Researcher: A tyrosine flanked by two aspartates stands out in a loop of this target, a DUF2442 domain-containing protein from Prolixibacteraceae. The binder is a nanobody, and both chains are numbered sequentially, with no antibody scheme.

Target: MKIVEEPIVDYQIKIAVTGTVILDNYKLQITFNDETKTIVDFESFLKNSQHPAIKKYLDKTNFRNFEIVDGNINWNDYDMIFPVEDLKKGQIS

Starting nanobody: EVQLVESGGGLVQAGESLRLSCAASGSTVNFYGAGWYRQPPGKQREGVAAIMDGISPYYAESVKGRFAISKANAKNTVYLQMNSLRPEDTAVYYCKVIHGDKRYWGQGTQVTVSS

Folding the sequences together gives this model.
Amino acid sequence: MKIVEEPIVDYQIKIAVTGTVILDNYKLQITFNDETKTIVDFESFLKNSQHPAIKKYLDKTNFRNFEIVDGNINWNDYDMIFPVEDLKKGQIS
Amino acid sequence: EVQLVESGGGLVQAGESLRLSCAASGSTVNFYGAGWYRQPPGKQREGVAAIMDGISPYYAESVKGRFAISKANAKNTVYLQMNSLRPEDTAVYYCKVIHGDKRYWGQGTQVTVSS
Repeated sequence: MKIVEEPIVDYQIKIAVTGTVILDNYKLQITFNDETKTIVDFESFLKNSQHPAIKKYLDKTNFRNFEIVDGNINWNDYDMIFPVEDLKKGQIS
Repeated sequence: EVQLVESGGGLVQAGESLRLSCAASGSTVNFYGAGWYRQPPGKQREGVAAIMDGISPYYAESVKGRFAISKANAKNTVYLQMNSLRPEDTAVYYCKVIHGDKRYWGQGTQVTVSS
């Protein structure tokens, strides 16, 4: 008897944040689930905003107080959140 | 002070579409950020989509490609277009609007997707 084996299901790998290192000023080193790392600098985005609820993150205590939720960096229950694809490209602003 | 009214929920069949609306009233003409959240039966509330001036829209992975968030500043309204609905999308949907330093929440609208 001959058994023909079908390929196993290939999981689509969504991009996900798995870790962060807080660097100086407004920089984060972000590690993704494919083990790559990107340094994202939030300074220009924060300083150029005219919105008080974004400008509050110029206070570094507020900026550094985030969580990783569902594979993304999440400030204050989605008050500030960037698409993970934009974080991986370093395209914020 | 800002008041929010959600509408557009209801009972639909799997594969159908709904459009949720969240109309803001009060002194707000332009709000810079908004989001949609949902609370499935017996589960914690979860973020679904967010839009904020200067940032590309965010979507939870479970809804990417099916849901689209938008806002019409001239109408003080946030929308959630929900396509290809599935039974697991069944939840109470809440909108949130951010104006100044404050967040405002809607009362919630029920979405039920039957198989």

How do the two meet?

Modeller: Every structure and binding outcome here comes from computation, not experiment. That tyrosine is the target's Y78, between D77 and D79. The nanobody meets this acidic loop with Y37 and R45 from its framework and K96, I98 and R103 from CDR3. Its CDR2 covers the target's F45, I54 and I81 through P83, while its Y32, in CDR1, lies by the target's H51. The best design so far serves as the parent of each mutant.

Researcher: What does S56D do in the nanobody's CDR2?

Modeller: Predicted affinity rises, and this mutant becomes the parent. Serine rests against the target's P83 and hydrogen bonds to D86. Aspartate touches both, but gives up the hydrogen bond and puts a negative charge beside another. That would normally be a cost, so the contacts don't explain the gain.

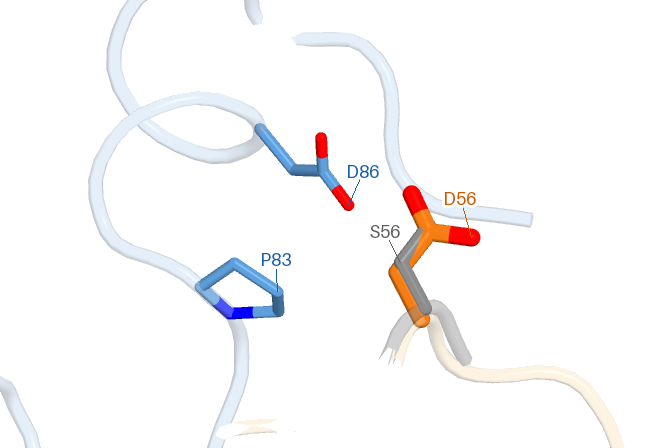
S56D beside the target's P83 and D86, with the old side chain gray, the new one orange and target residues blue. Each close-up shows one of several predicted models, with close polar atoms joined by dashes; the text counts only contacts that most of the models share.

Researcher: And G54V, in the same loop?

Modeller: Computed binding goes down sharply. Glycine only grazes the target's F45 and S93, and valine grazes just F45. Nearby contacts shift: the nanobody's M52 moves from the target's I54 to I81, its Y32 moves from P52 to I54, and its D56 leaves D86. I infer that a branched side chain disturbs the loop's fit.

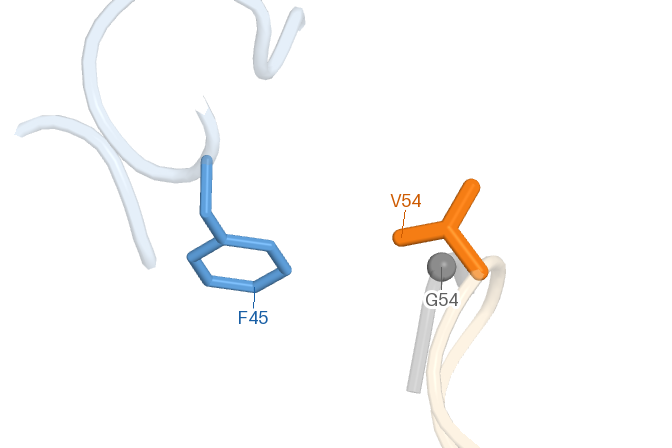
G54V near the target's F45.

Researcher: What about D56Q with Y58K, both in CDR2?

Modeller: The pair is predicted to bind far worse, and the mutant has no reliable placement on the target. In the parent, D56 lies against the target's P83 and D86, and Y58 against Y78 and I81. Swapping a ring for a charged chain beside those hydrophobic residues could be costly, but neither change is isolated.

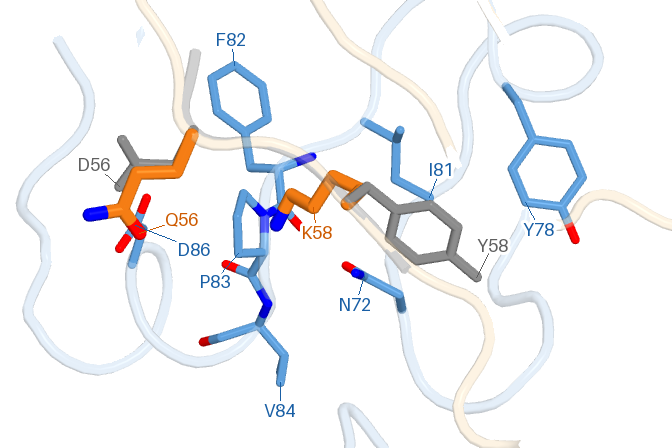
D56Q and Y58K laid onto the parent's pose, near the target's Y78, I81, P83 and D86.

Researcher: How does M52H in CDR2 fare with I98L in CDR3?

Modeller: Predicted affinity is about level, so the parent stays. Methionine contacts the target's I54, whereas histidine lies against D79 and hydrogen bonds to the backbone of Y78 and D79. Leucine keeps isoleucine's contact with D79, and the nanobody's G100 gains a backbone hydrogen bond with the target's A53. The new polar contacts may merely offset the lost hydrophobic one.

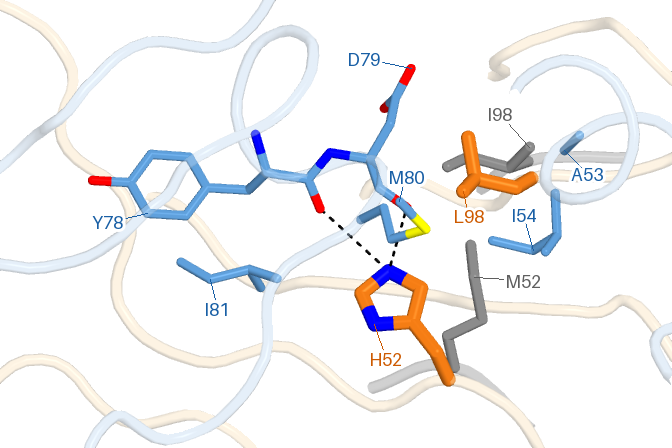
M52H and I98L among the target's A53, I54, Y78 and D79.

Researcher: Suppose we combine I55W in CDR2 with I98R.

Modeller: That is expected to hurt badly, and how the mutant docks is uncertain. The parent's I55 nestles against the target's F45 and F82, where tryptophan may be too bulky. I98 lies against the target's D79, which might seem to welcome arginine, but the nanobody's K96 and R103 already pair with it. Either change could be responsible.

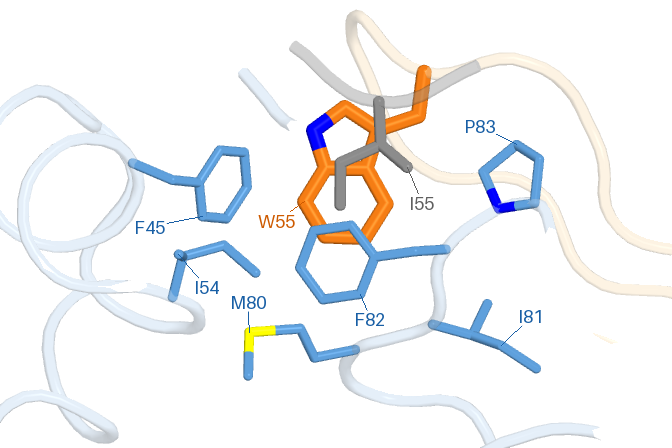
I55W beside the target's F45 and F82.

Researcher: What happens with G54A?

Modeller: Predicted affinity falls, though less than with valine. Alanine brushes the target's F45 and S93 just as glycine does, so contacts give no explanation. Glycine can adopt backbone angles that other residues find difficult, and CDR2 may depend on that freedom here.

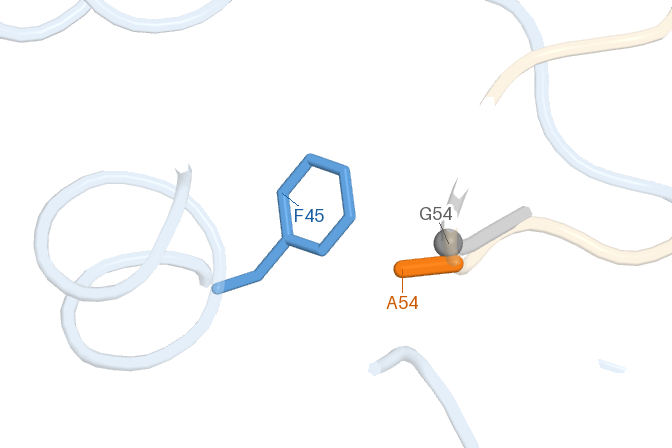
G54A near the target's F45.

Researcher: And Y32D in CDR1, together with G54N?

Modeller: Computed binding goes down steeply. Tyrosine lies against the target's H51 and P52, while aspartate touches H51 and A53 and hydrogen bonds to H51. The asparagine's backbone also hydrogen bonds to the target's S93. These bonds apparently can't make up for losing the ring, the glycine or both.

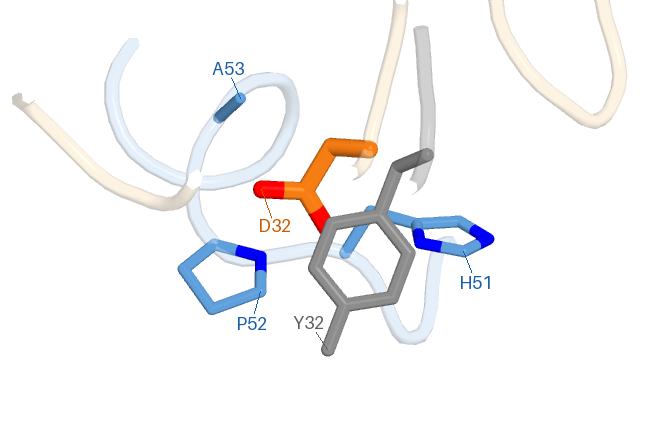
Y32D beside the target's H51, P52 and A53.

Researcher: What does D53T do on its own in CDR2?

Modeller: It is predicted to bind much worse, with no dependable model of the complex. The parent's aspartate sits against the target's H51. It might suit that histidine electrostatically, or threonine's branching might distort CDR2, but this contact alone doesn't account for so large a loss.

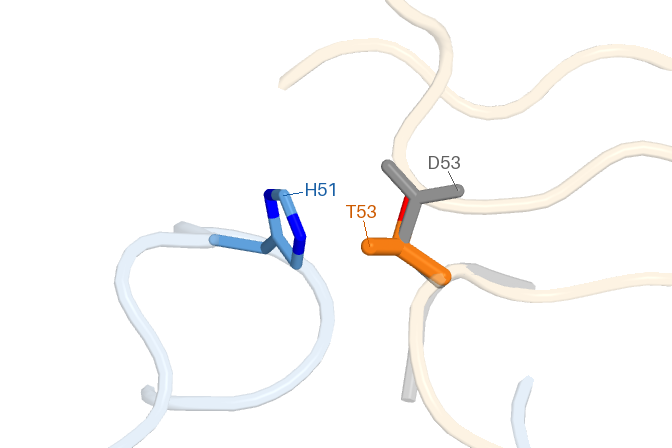
D53T laid onto the parent's pose, beside the target's H51.

Researcher: How about A50M with Y58F, both in CDR2?

Modeller: Computed binding goes up, and the new parent carries both changes along with S56D. Alanine scarcely reaches the target's Y78 and I81, but methionine settles against them, and phenylalanine keeps tyrosine's contacts with the same residues. The nanobody's Y32 loses the target's P52, and its K96 loses a hydrogen bond to the backbone of D77. Fuller hydrophobic coverage plausibly outweighs those losses, though neither change can take the credit alone.

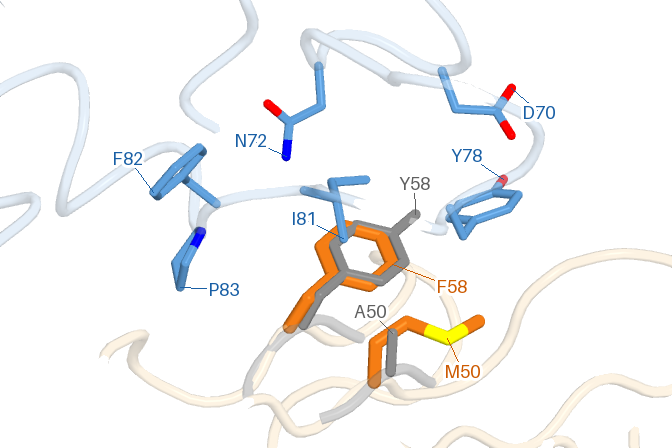
A50M and Y58F beside the target's Y78 and I81.

Researcher: What comes of Y32K with I98L?

Modeller: Predicted affinity falls a long way, and the mutant can't be positioned with confidence. In this parent, Y32 rests on the target's H51 and A53, and I98 on D79. Since I98L also appears in the mutant that comes out level, losing the tyrosine is the likelier cause, although the background differs.

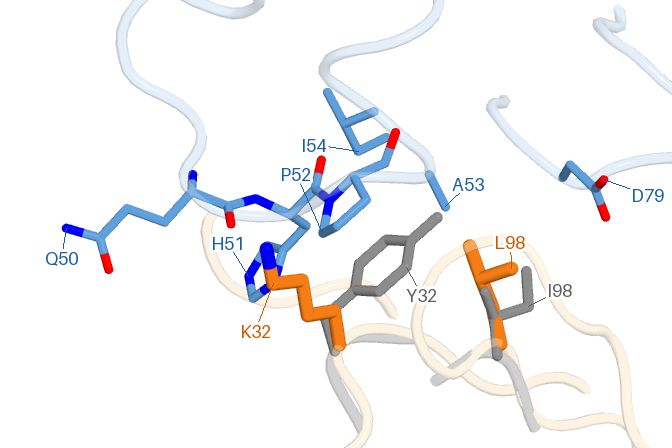
Y32K and I98L laid onto the parent's pose, near the target's H51, A53 and D79.

Researcher: And D56P?

Modeller: It is expected to hurt a great deal. Proline keeps aspartate's contact with the target's P83 but loses D86, while the nanobody's Y32 regains the target's P52. Removing the neighbouring like charges brings no net benefit. Proline restricts the backbone and lacks an amide hydrogen, either of which may upset CDR2.

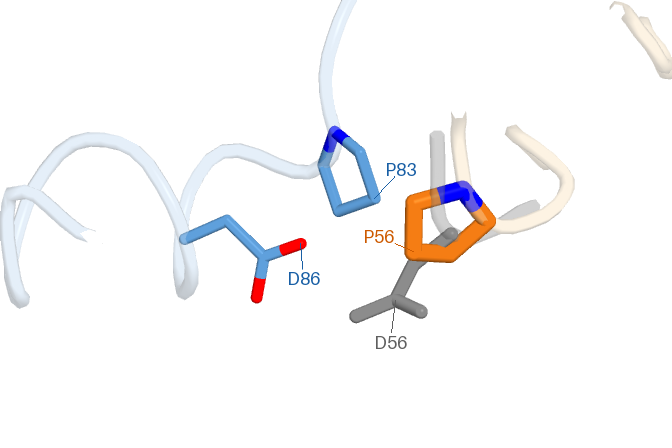
D56P beside the target's P83 and D86.

Researcher: What if we reverse two charges, with D53K and D56R?

Modeller: The mutant is predicted to bind worse. Lysine stays against the target's H51, and arginine keeps the contact with P83 while forming a salt bridge with D86. Elsewhere, the nanobody's I98 loses the target's D79. A new salt bridge doesn't guarantee a better design, though I can't divide the loss between the changes.

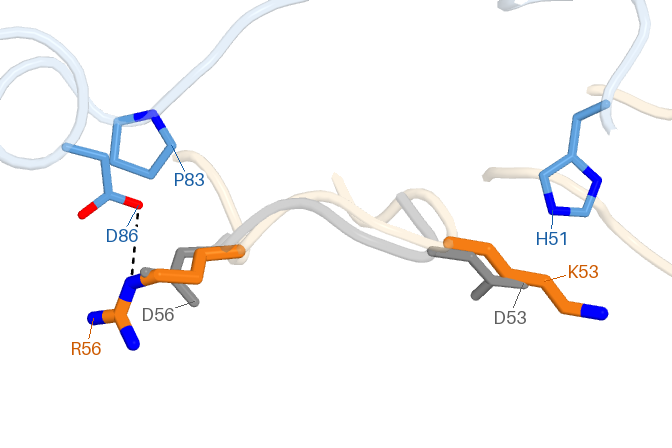
D53K and D56R near the target's H51, P83 and D86.

Researcher: What does R103I do in CDR3?

Modeller: Computed binding goes down. Arginine forms a salt bridge with the target's D79 and hydrogen bonds to the backbone of N76. Isoleucine can do neither and hardly reaches D79, and the nanobody's I98 loses its contact there too. This acidic loop seems to favor a long, positively charged partner.

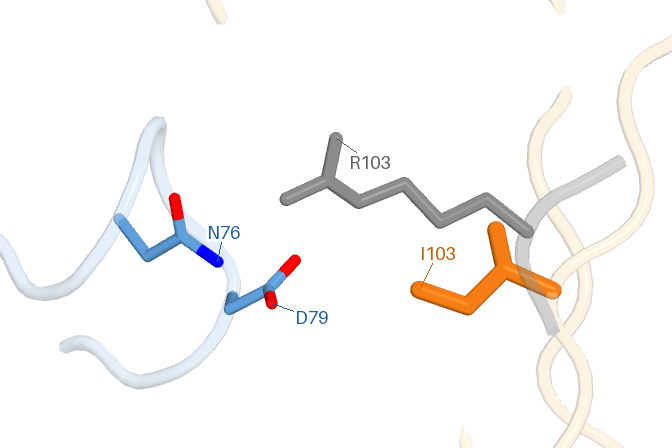
R103I near the target's N76 and D79.

Researcher: And D53N with K96N in CDR3?

Modeller: Predicted affinity falls heavily, and no trustworthy binding arrangement emerges. Both changes remove a charge: the parent's D53 sits by the target's H51, and its K96 forms a salt bridge with D79. A short, neutral asparagine can't replace that bridge, but D53T shows that position 53 is sensitive too, so the blame stays unresolved.

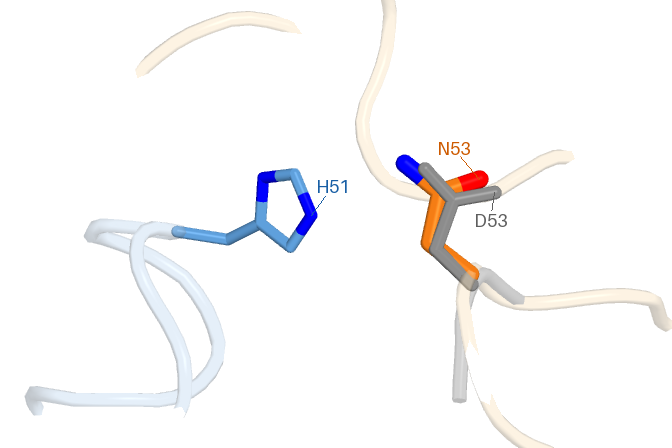
D53N laid onto the parent's pose, beside the target's H51.

Researcher: How does D53P fare with G54S?

Modeller: Together they are expected to hurt. Proline still lies against the target's H51, and serine, like glycine, only skims F45, so the contacts don't show why. The result fits a preference for glycine at 54, without isolating it. It also shows that the modelled complex can hold without aspartate at 53.

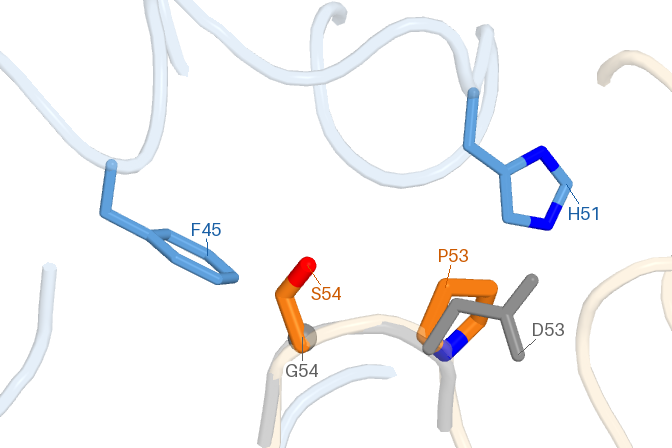
D53P and G54S near the target's H51 and F45.

Researcher: What about D56T?

Modeller: It is predicted to bind worse. Threonine touches the target's P83 and hydrogen bonds to D86, much as the starting serine does, and both trail aspartate. Perhaps aspartate supports the loop's shape, but the interface contacts leave the preference unexplained.

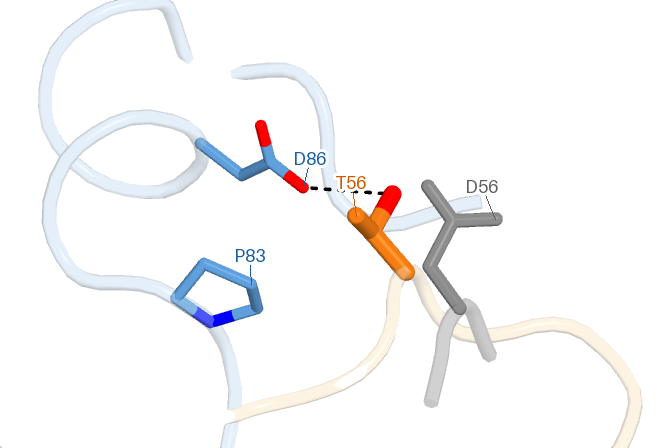
D56T beside the target's P83 and D86.

Researcher: Which design comes out best overall?

Modeller: The one carrying A50M, S56D and Y58F. It is predicted to bind far better than the start, and its interface is modelled with confidence.

Its sequence: EVQLVESGGGLVQAGESLRLSCAASGSTVNFYGAGWYRQPPGKQREGVAMIMDGIDPFYAESVKGRFAISKANAKNTVYLQMNSLRPEDTAVYYCKVIHGDKRYWGQGTQVTVSS

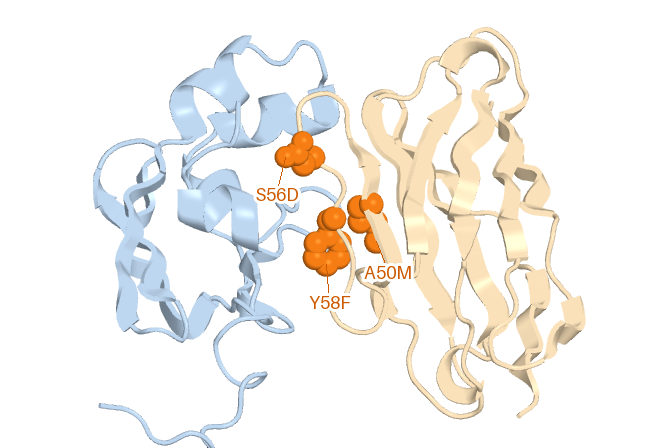
The final complex, with the target pale blue, the nanobody pale orange and the side chains that differ from the start as orange spheres.

Researcher: So what does this target want from a binder?

Modeller: The predictions favor hydrophobic side chains over the target's Y78 and I81, supplied by the nanobody's M50 and F58, and positive charge at its acidic loop, where K96 and R103 pair with D79. The nanobody's Y32 covers the target's H51 and A53, and its I55 meets F45 and F82. Keeping a ring at 32 and a modest hydrophobic side chain at 55 looks prudent, though both are only changed in pairs. In the framework, Y37 and R45 engage the target's D77 and K64 pairs with E85, but none of them is varied.

In CDR2, the predictions favor aspartate at 53, glycine at 54 and aspartate at 56, despite the target's nearby D86. They argue against threonine at 53, adding a side chain at 54, proline or threonine at 56, and stripping positive charge from around the target's D79. They also warn against choosing a change simply because it adds a hydrogen bond or salt bridge.